Scientist: The target is a co-chaperone DjlA N-terminal domain-containing protein from Bacteroidales, with this sequence: MAERSKIDMALSMQFTDTQKGAIVSLIIEMANVDNEVSLHELRESNLINAELAITDEIFTMGRALDVGFAVEIMRHMSDKQKLYVAQLLTRMIDADSKVDDNEISFLNWVCRQTGADILLEREP

The starting design is a 68-residue minibinder: SALEELEEKVAELLKEARNGGDVEEIEEKLEELFKEYKEETGDSVFLLEAIVFTFLWKLAYARRRAAR

Predicted complex (target, then binder):
């Protein structure tokens, strides 16, 4: 379900260009939060780029966007969009190697600021 | 595949930078690698490039402050 859900979510998800720029900003910050960029993060970034069809215009805006503004944009996304973005950030964490406390802290901070933490902990 | 080879070569260069390698030389090698990839495949790797150059900028900045 979860693996198939990633593909199904990507096919059914729509983001505006501004929302995609916010996602770019968050991914770049996540990848660089611990002052280390791994092969896992490089590979995931390419998968995410394809899933969201990041264009040059979106990339240019997103890399220049302050992460605080990116969080604010994410806060106004739908519940499904918020969960998808939280999943993207989680994918950047390499579970097969030493997980850095800074990556977890950034993920938790983003989820708390945007309300995604409530969605992830919601009762069945 | 050409993308997997790019990813591996990039990861090796970032390790080299973290281990004290000269950031400007590594940036030049990366720019050549990205250019070669674009010429061979017609594809761009925008998000990967952004992550890599942000990493190198932060690394260079930290080194300049530590040198005081």
């Amino acid at each position: 379900m979860a693996e198939r859900s990633k593909i199904d979510m990507a096919l059914s998800m729509q983001f505006t260009d501004t929302q995609k720029g916010a996602i770019v900003s968050l991914i770049i910050e996540m990848a660089n939060v611990d002052n280390e960029v791994s092969l896992h993060e490089l590979r995931e970034s390419n998968l995410i780029n394809a899933e969201l069809a990041i264009t040059d215009e979106i990339f240019t805006m997103g890399r220049a966007l302050d992460v605080g503004f990116a969080v604010e944009i994410m806060r106004h996304m739908s519940d499904k969009q918020k969960l998808y973005v939280a999943q993207l950030l989680t994918r950047m964490i390499d579970a097969d190697s030493k997980v850095d406390d800074n990556e977890i802290s950034f993920l938790n901070w983003v989820c708390r600021q945007t309300g995604a933490d409530i969605l992830l902990e919601r009762e069945p | 595949s050409a993308l997997e080879e790019l990813e591996e070569k990039v990861a090796e260069l970032l390790k080299e930078a973290r281990n004290g390698g000269d950031v400007e030389e590594i940036e030049e090698k990366l720019e050549e690698l990205f250019k070669e990839y674009k010429e061979e495949t017609g594809d761009s790797v925008f998000l990967l490039e952004a992550i890599v150059f942000t990493f190198l900028w932060k690394l260079a900045y930290a080194r300049r402050r530590a040198a005081r």

How does it sit on the target?

Colleague: The structures and binding effects I describe are all model predictions, not experimental findings. The binder's first helix lies along target residues Val37, Leu39, Leu42 and Asn46, and its Glu7 and Glu8 form salt bridges with the target's Arg43. Its third helix contributes Phe46, Leu47, Leu48, Ala50, Ile51, Thr54, Phe55 and Lys58. These cover a surface running from the target's Phe59, across Ile27 and Ile28, to Asn32 and the loop beyond.

Scientist: As a first step, can you tell me whether methionine in place of the binder's Leu48 damages the interface?

Colleague: No, it likely benefits binding, and this design becomes the incumbent, the best so far. Methionine rests against the target's Leu42 and Asn46, as leucine does. Binder Leu47 gains a backbone hydrogen bond to target Asn49, while binder Phe55 loses touch with target Glu36. The more flexible side chain may let the helix settle better.

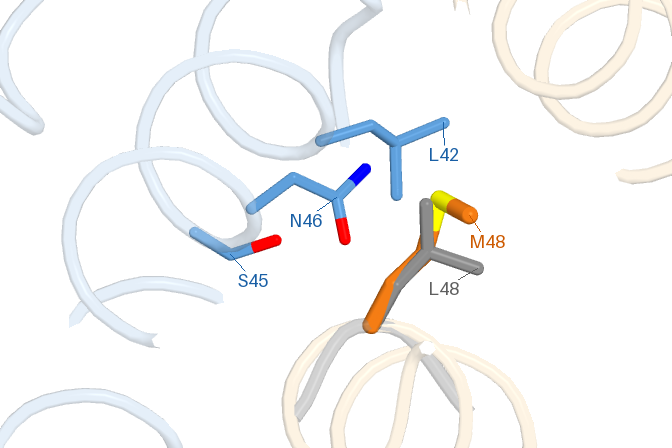
Methionine (orange) in place of Leu48 (gray), with target residues Leu42, Ser45 and Asn46 in blue. The close-ups each come from a single predicted structure, whose polar contacts are dashed; the text follows the consensus of the predictions, so the two can differ.

Scientist: Will aspartate in place of Glu7 let the binder engage the target more strongly?

Colleague: No, less strongly, according to the prediction, so Glu7 stays. Aspartate still touches the target's Arg43 and hydrogen-bonds to its Asn46, but the salt bridge to Arg43 goes, as does one between binder Arg18 and target Glu36. The charge is the same, so the shorter reach is the likely problem.

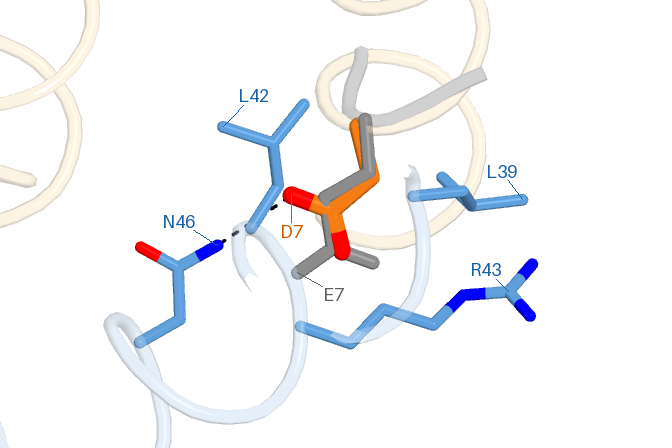
Aspartate in place of Glu7, beside target Leu42, Arg43 and Asn46.

Scientist: Predict the consequence of phenylalanine in place of the binder's Leu47.

Colleague: Probably far weaker engagement, so leucine remains. It nestles among the target's Ile27, Ile28, Ser45, Ile48 and Asn49. The ring keeps those neighbours and reaches target Val24, but the backbone hydrogen bond to Asn49 disappears. The pocket may be too tight for a rigid ring.

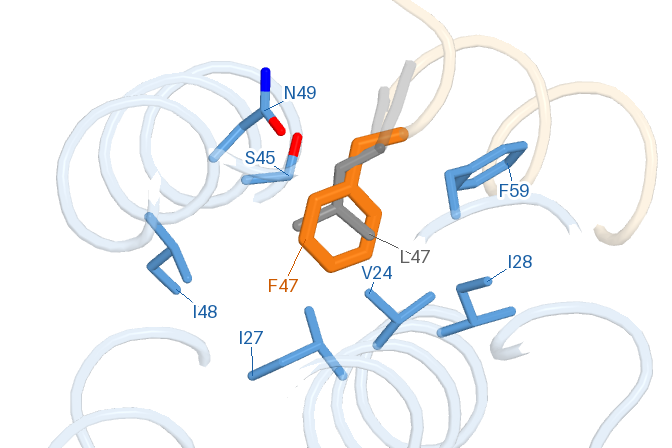
Phenylalanine in place of Leu47, among target Val24, Ile27, Ile28, Ile48 and Asn49.

Scientist: Is the binder with leucine in place of Ala11 worse than the incumbent?

Colleague: No, it is predicted to be about equivalent, and Ala11 stays. Alanine meets only the target's Leu39, whereas leucine also reaches its Ser38 and Leu42. However, binder Glu8 loses contact with Leu39, and binder Arg18 with target Glu36, so the gains and losses may cancel.

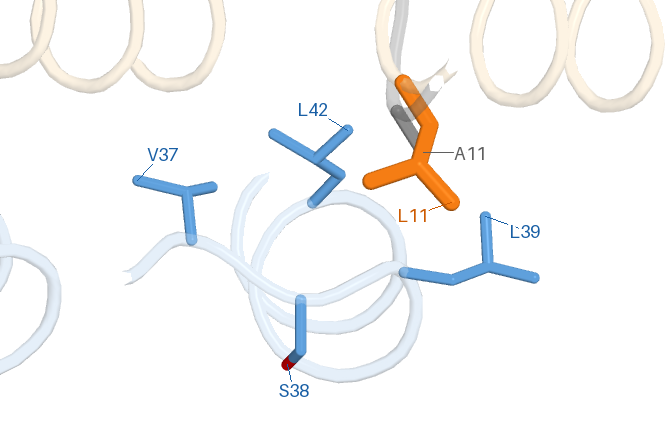
Leucine in place of Ala11, near target Ser38, Leu39 and Leu42.

Scientist: Should I prioritize leucine in place of Phe55 when choosing which binders to make?

Colleague: No, deprioritize it and keep Phe55; predicted binding falls. Both residues lie against the target's Asn35 and Val37 and make a backbone hydrogen bond to its Asn32. Binder Lys58 even gains a hydrogen bond to Asn35, so the contacts don't explain the decline.

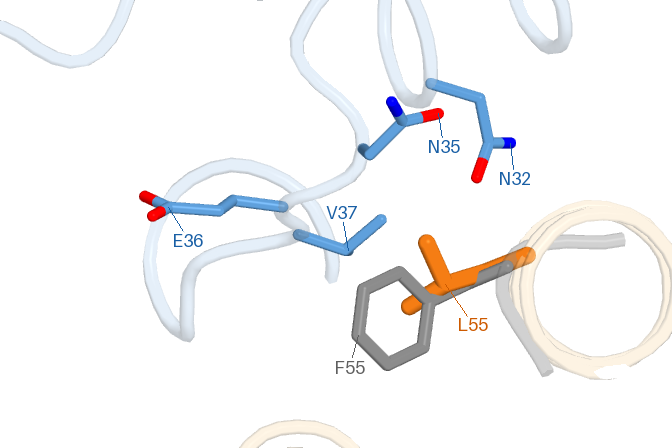
Leucine in place of Phe55, with target Asn32, Asn35 and Val37.

Scientist: What happens when the binder carries glutamine in place of Glu8?

Colleague: Binding probably stays level, and the incumbent stands. The neutral amide keeps the contact with target Leu39 but gives up the salt bridge to target Arg43. That bridge seems dispensable, perhaps because binder Glu7 already pairs with the same arginine.

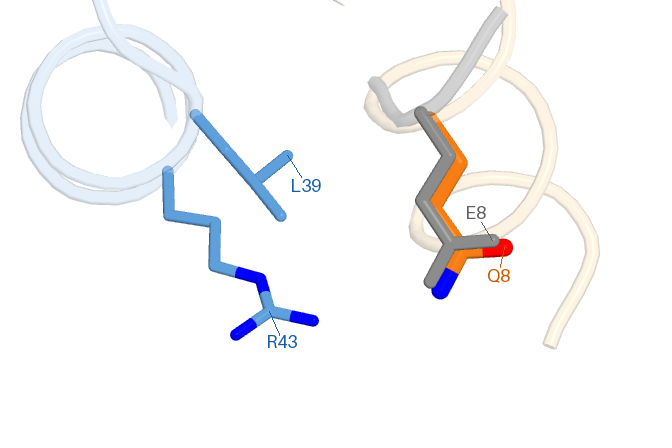
Glutamine in place of Glu8, next to target Leu39 and Arg43.

Scientist: Does glutamine in place of the binder's Leu47 damage the interface?

Colleague: Yes, binding likely suffers badly, so the mutation is dropped. Glutamine hydrogen-bonds to the backbone of target Val24, but loses contact with the target's Ile28, Ser45 and Ile48, along with the backbone hydrogen bond to its Asn49. The new bond probably cannot repay the cost of burying an amide in a largely hydrophobic pocket.

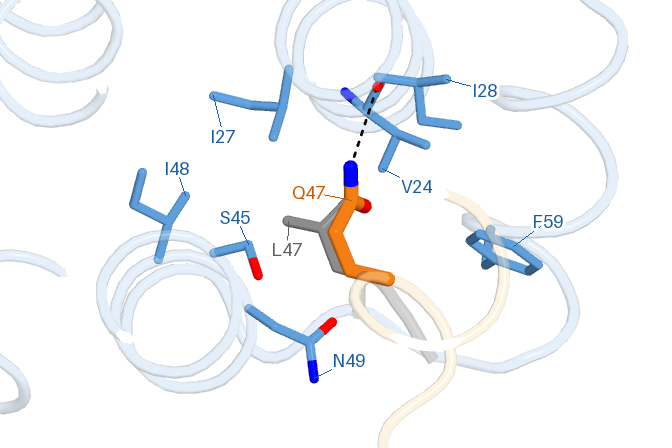
Glutamine in place of Leu47, among target Val24, Ile27, Ile28, Ile48 and Asn49.

Scientist: Will tyrosine in place of Phe46 let the binder engage more strongly?

Colleague: Yes, more strongly in the prediction, and Tyr46 joins Met48 in the incumbent. The ring still lies against the target's Asp56 and Phe59, though no longer its Thr55. A hydroxyl may suit this partly polar patch, but no new hydrogen bond appears at this step, and the contacts leave the gain unexplained.

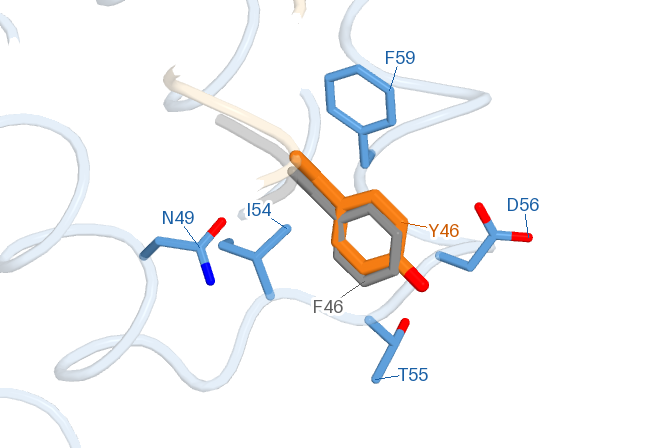
Tyrosine in place of Phe46, beside target Thr55, Asp56 and Phe59.

Scientist: What consequence do you predict for histidine in place of the binder's Met48?

Colleague: Probably much weaker engagement, so Met48 stays. The variant cannot be placed on the target with confidence, which leaves no new contacts to interpret. A stiff, polar ring may be a poor substitute for methionine against the target's Leu42 and Asn46.

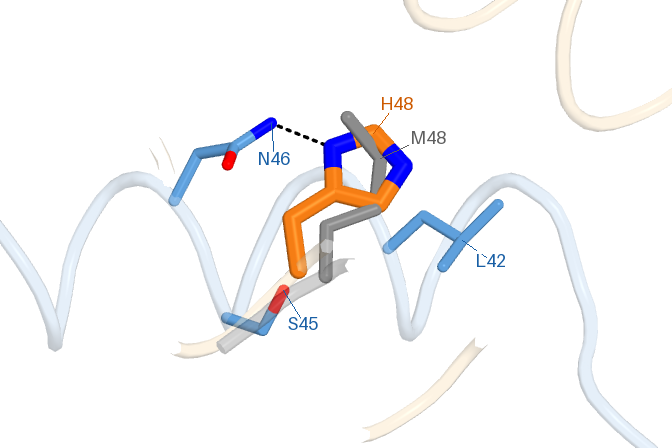
Histidine in place of Met48, with target Leu42, Ser45 and Asn46.

Scientist: Is the binder with tyrosine in place of Leu47 worse than the incumbent?

Colleague: Yes, it is predicted to be far worse, and is set aside. Tyrosine reaches the target's Val24 and Ile48 but loses its Ile28. Elsewhere, binder Tyr46 gains a hydrogen bond to target Asp56, and binder Glu8 leaves target Leu39. As with phenylalanine, I suspect the ring is too bulky for the pocket.

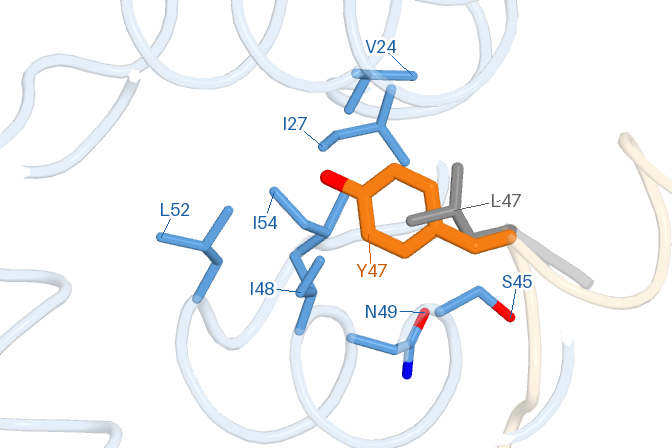
Tyrosine in place of Leu47, among target Val24, Ile27, Ser45, Ile48 and Asn49.

Scientist: Should I prioritize binders with glycine in place of Ala50?

Colleague: Yes, prioritize it; predicted binding rises, and Gly50 enters the incumbent. Alanine's methyl meets the target's Ile28 and Phe59, which glycine only grazes, and binder Leu47 also loses Ile28. In exchange, the binder's Val45, Tyr46 and Lys58 gain contact with the target's Asn46, Ile54 and Asn32, respectively. Glycine usually costs helix stability, but removing the methyl may let this helix sit closer.

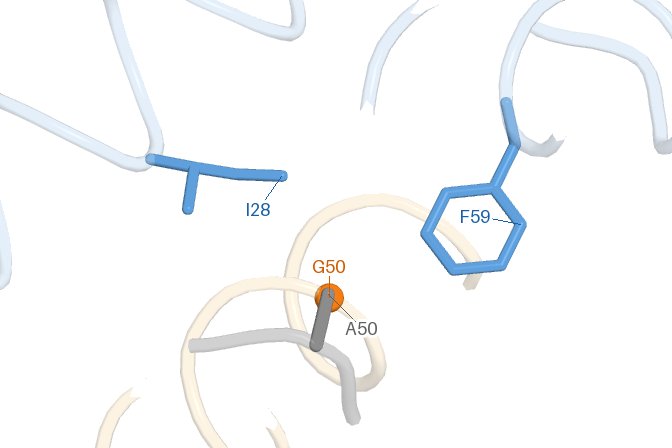
Glycine in place of Ala50, facing target Ile28 and Phe59.

Scientist: What happens to binding when the binder carries threonine in place of Met48?

Colleague: It probably deteriorates sharply, so methionine is kept. Threonine trades the packing against target Leu42 and Asn46 for hydrogen bonds to the target's Ser45, Asn46 and Leu42 backbone. Such bonds compete with water, and apparently cannot replace a longer nonpolar side chain.

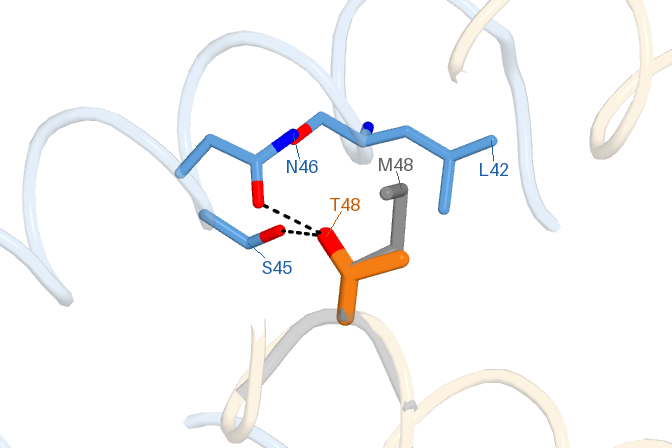
Threonine in place of Met48, near target Leu42, Ser45 and Asn46.

Scientist: Can you tell me whether proline in place of the binder's Val45 harms the interface?

Colleague: No, binding likely holds, though without a gain Val45 stays. Valine leans on the target's Asn46, while proline only brushes that residue and target Asn49. This binder position lies in a loop, where proline is easier to accommodate, and its contact seems to matter little.

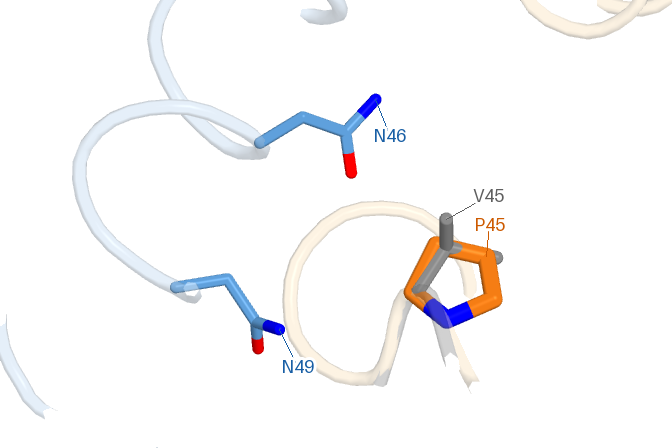
Proline in place of Val45, beside target Asn46 and Asn49.

Scientist: Will phenylalanine in place of Tyr46 now let the binder engage more strongly?

Colleague: No, it is expected to engage about as strongly, and Tyr46 remains. Either ring touches the target's Ile54, Thr55, Asp56 and Phe59, though with phenylalanine binder Arg18 loses its hydrogen bond to the backbone of target Asn35. Tyrosine's earlier advantage doesn't show with Gly50 present, so it may depend on context.

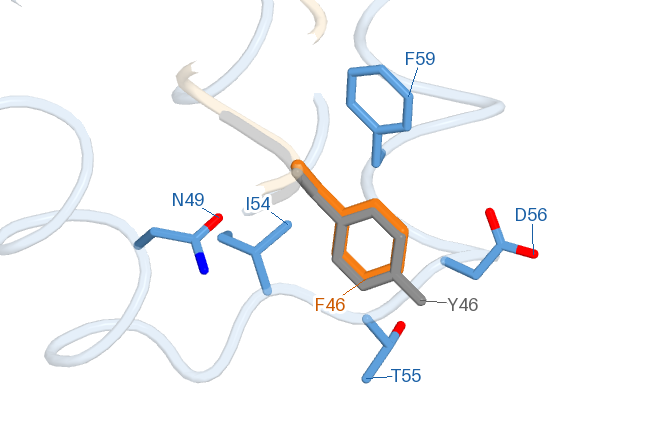
Phenylalanine in place of Tyr46, with target Ile54, Thr55, Asp56 and Phe59.

Scientist: Predict the effect of phenylalanine in place of the binder's Glu8.

Colleague: Probably no change in engagement, so the incumbent keeps Glu8. The ring only skims target Leu39, and the salt bridge to target Arg43 is lost. Together with the glutamine step, this suggests the position contributes little.

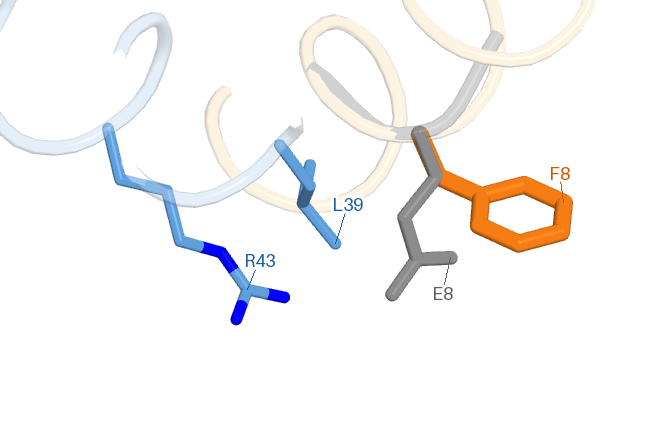
Phenylalanine in place of Glu8, next to target Leu39 and Arg43.

Scientist: Is the binder with isoleucine in place of Phe55 worse than the incumbent?

Colleague: Yes, its computed binding is worse, and Phe55 stays. Isoleucine keeps the ring's contacts and adds packing against the target's Asn32 and Glu36. But binder Leu14 loses target Val37, binder Arg18 loses its bond to the backbone of target Asn35, and binder Lys58 swaps contact with Asn32 for a hydrogen bond to Asn35. Since leucine also falls short, a broad, flat ring may fit this target loop better.

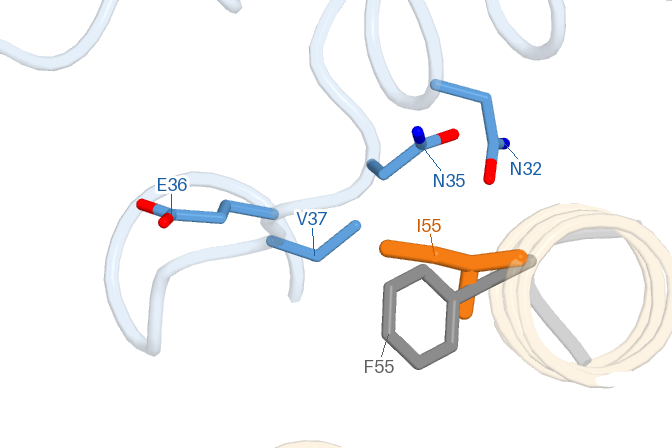
Isoleucine in place of Phe55, with target Asn32, Asn35, Glu36 and Val37.

Scientist: With Tyr46 and Gly50 in the binder, should I prioritize phenylalanine in place of Leu47?

Colleague: No, keep leucine; predicted binding again falls steeply. This time the ring retains all of leucine's contacts, including the backbone hydrogen bond to target Asn49, and adds the target's Ile23 and Ile54. Losing that bond therefore cannot be the general explanation. Crowding is more plausible, though the contacts alone don't show it.

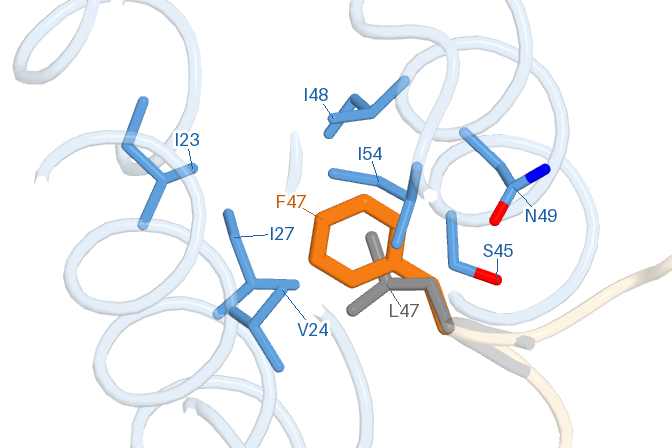
Phenylalanine in place of Leu47, among target Ile23, Val24, Ile27, Asn49 and Ile54.

Scientist: What happens when the binder carries glutamine in place of Ile51?

Colleague: Binding probably deteriorates greatly, so Ile51 stays. Glutamine still meets the target's Ala31 and Val37 and keeps the backbone hydrogen bond to its Asn32. It gains a hydrogen bond to target Ser45 but loses target Ile28. Once more, a polar group seems a poor trade for hydrophobic packing.

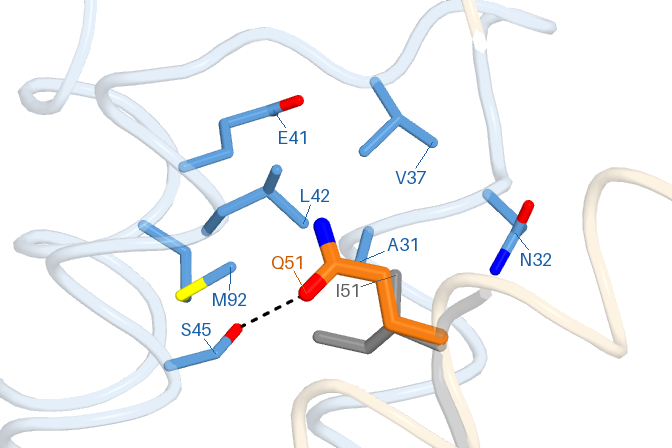
Glutamine in place of Ile51, near target Ala31, Asn32, Val37 and Ser45.

Scientist: Which design comes out best overall?

Colleague: The one with methionine in place of Leu48, tyrosine in place of Phe46 and glycine in place of Ala50. It is predicted to bind far better than the starting design, with a confidently modelled interface.

Its sequence is: SALEELEEKVAELLKEARNGGDVEEIEEKLEELFKEYKEETGDSVYLMEGIVFTFLWKLAYARRRAAR

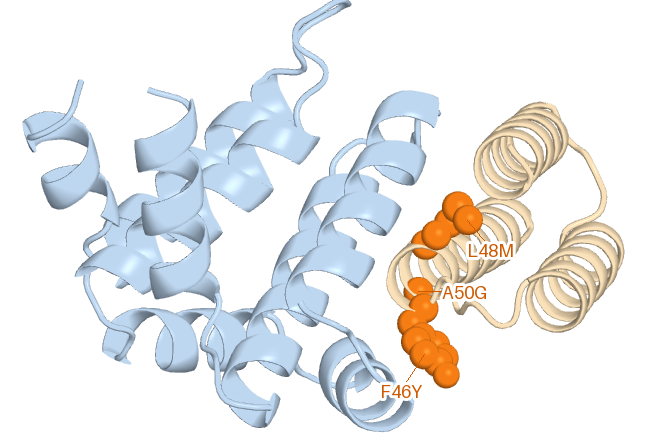
The whole final complex, with the target pale blue, the binder pale orange and the side chains that differ from the start as orange spheres.

Scientist: So what does this target want from a binder?

Colleague: The predictions favor a closely fitted, hydrophobic face on the binder's third helix. That means leucine at 47 for the pocket around target Ile27 and Ile48, flexible methionine at 48 against target Leu42, and isoleucine at 51 against target Ile28 and Val37. Around them, they favor glycine at binder position 50 and phenylalanine at 55. Tyrosine suits binder position 46, though phenylalanine does about as well once Gly50 is present. On the first helix, they favor glutamate at 7, long enough to pair with target Arg43. Binder positions 8, 11 and 45 tolerate the mutations tried.

They argue against aromatic rings at binder position 47, polar replacements at 47, 48 or 51, leucine or isoleucine at 55, and a shorter acid at 7. Extra contacts and hydrogen bonds are an unreliable guide here, since predicted binding seems to depend more on a side chain having the size, shape and polarity that its site can accommodate.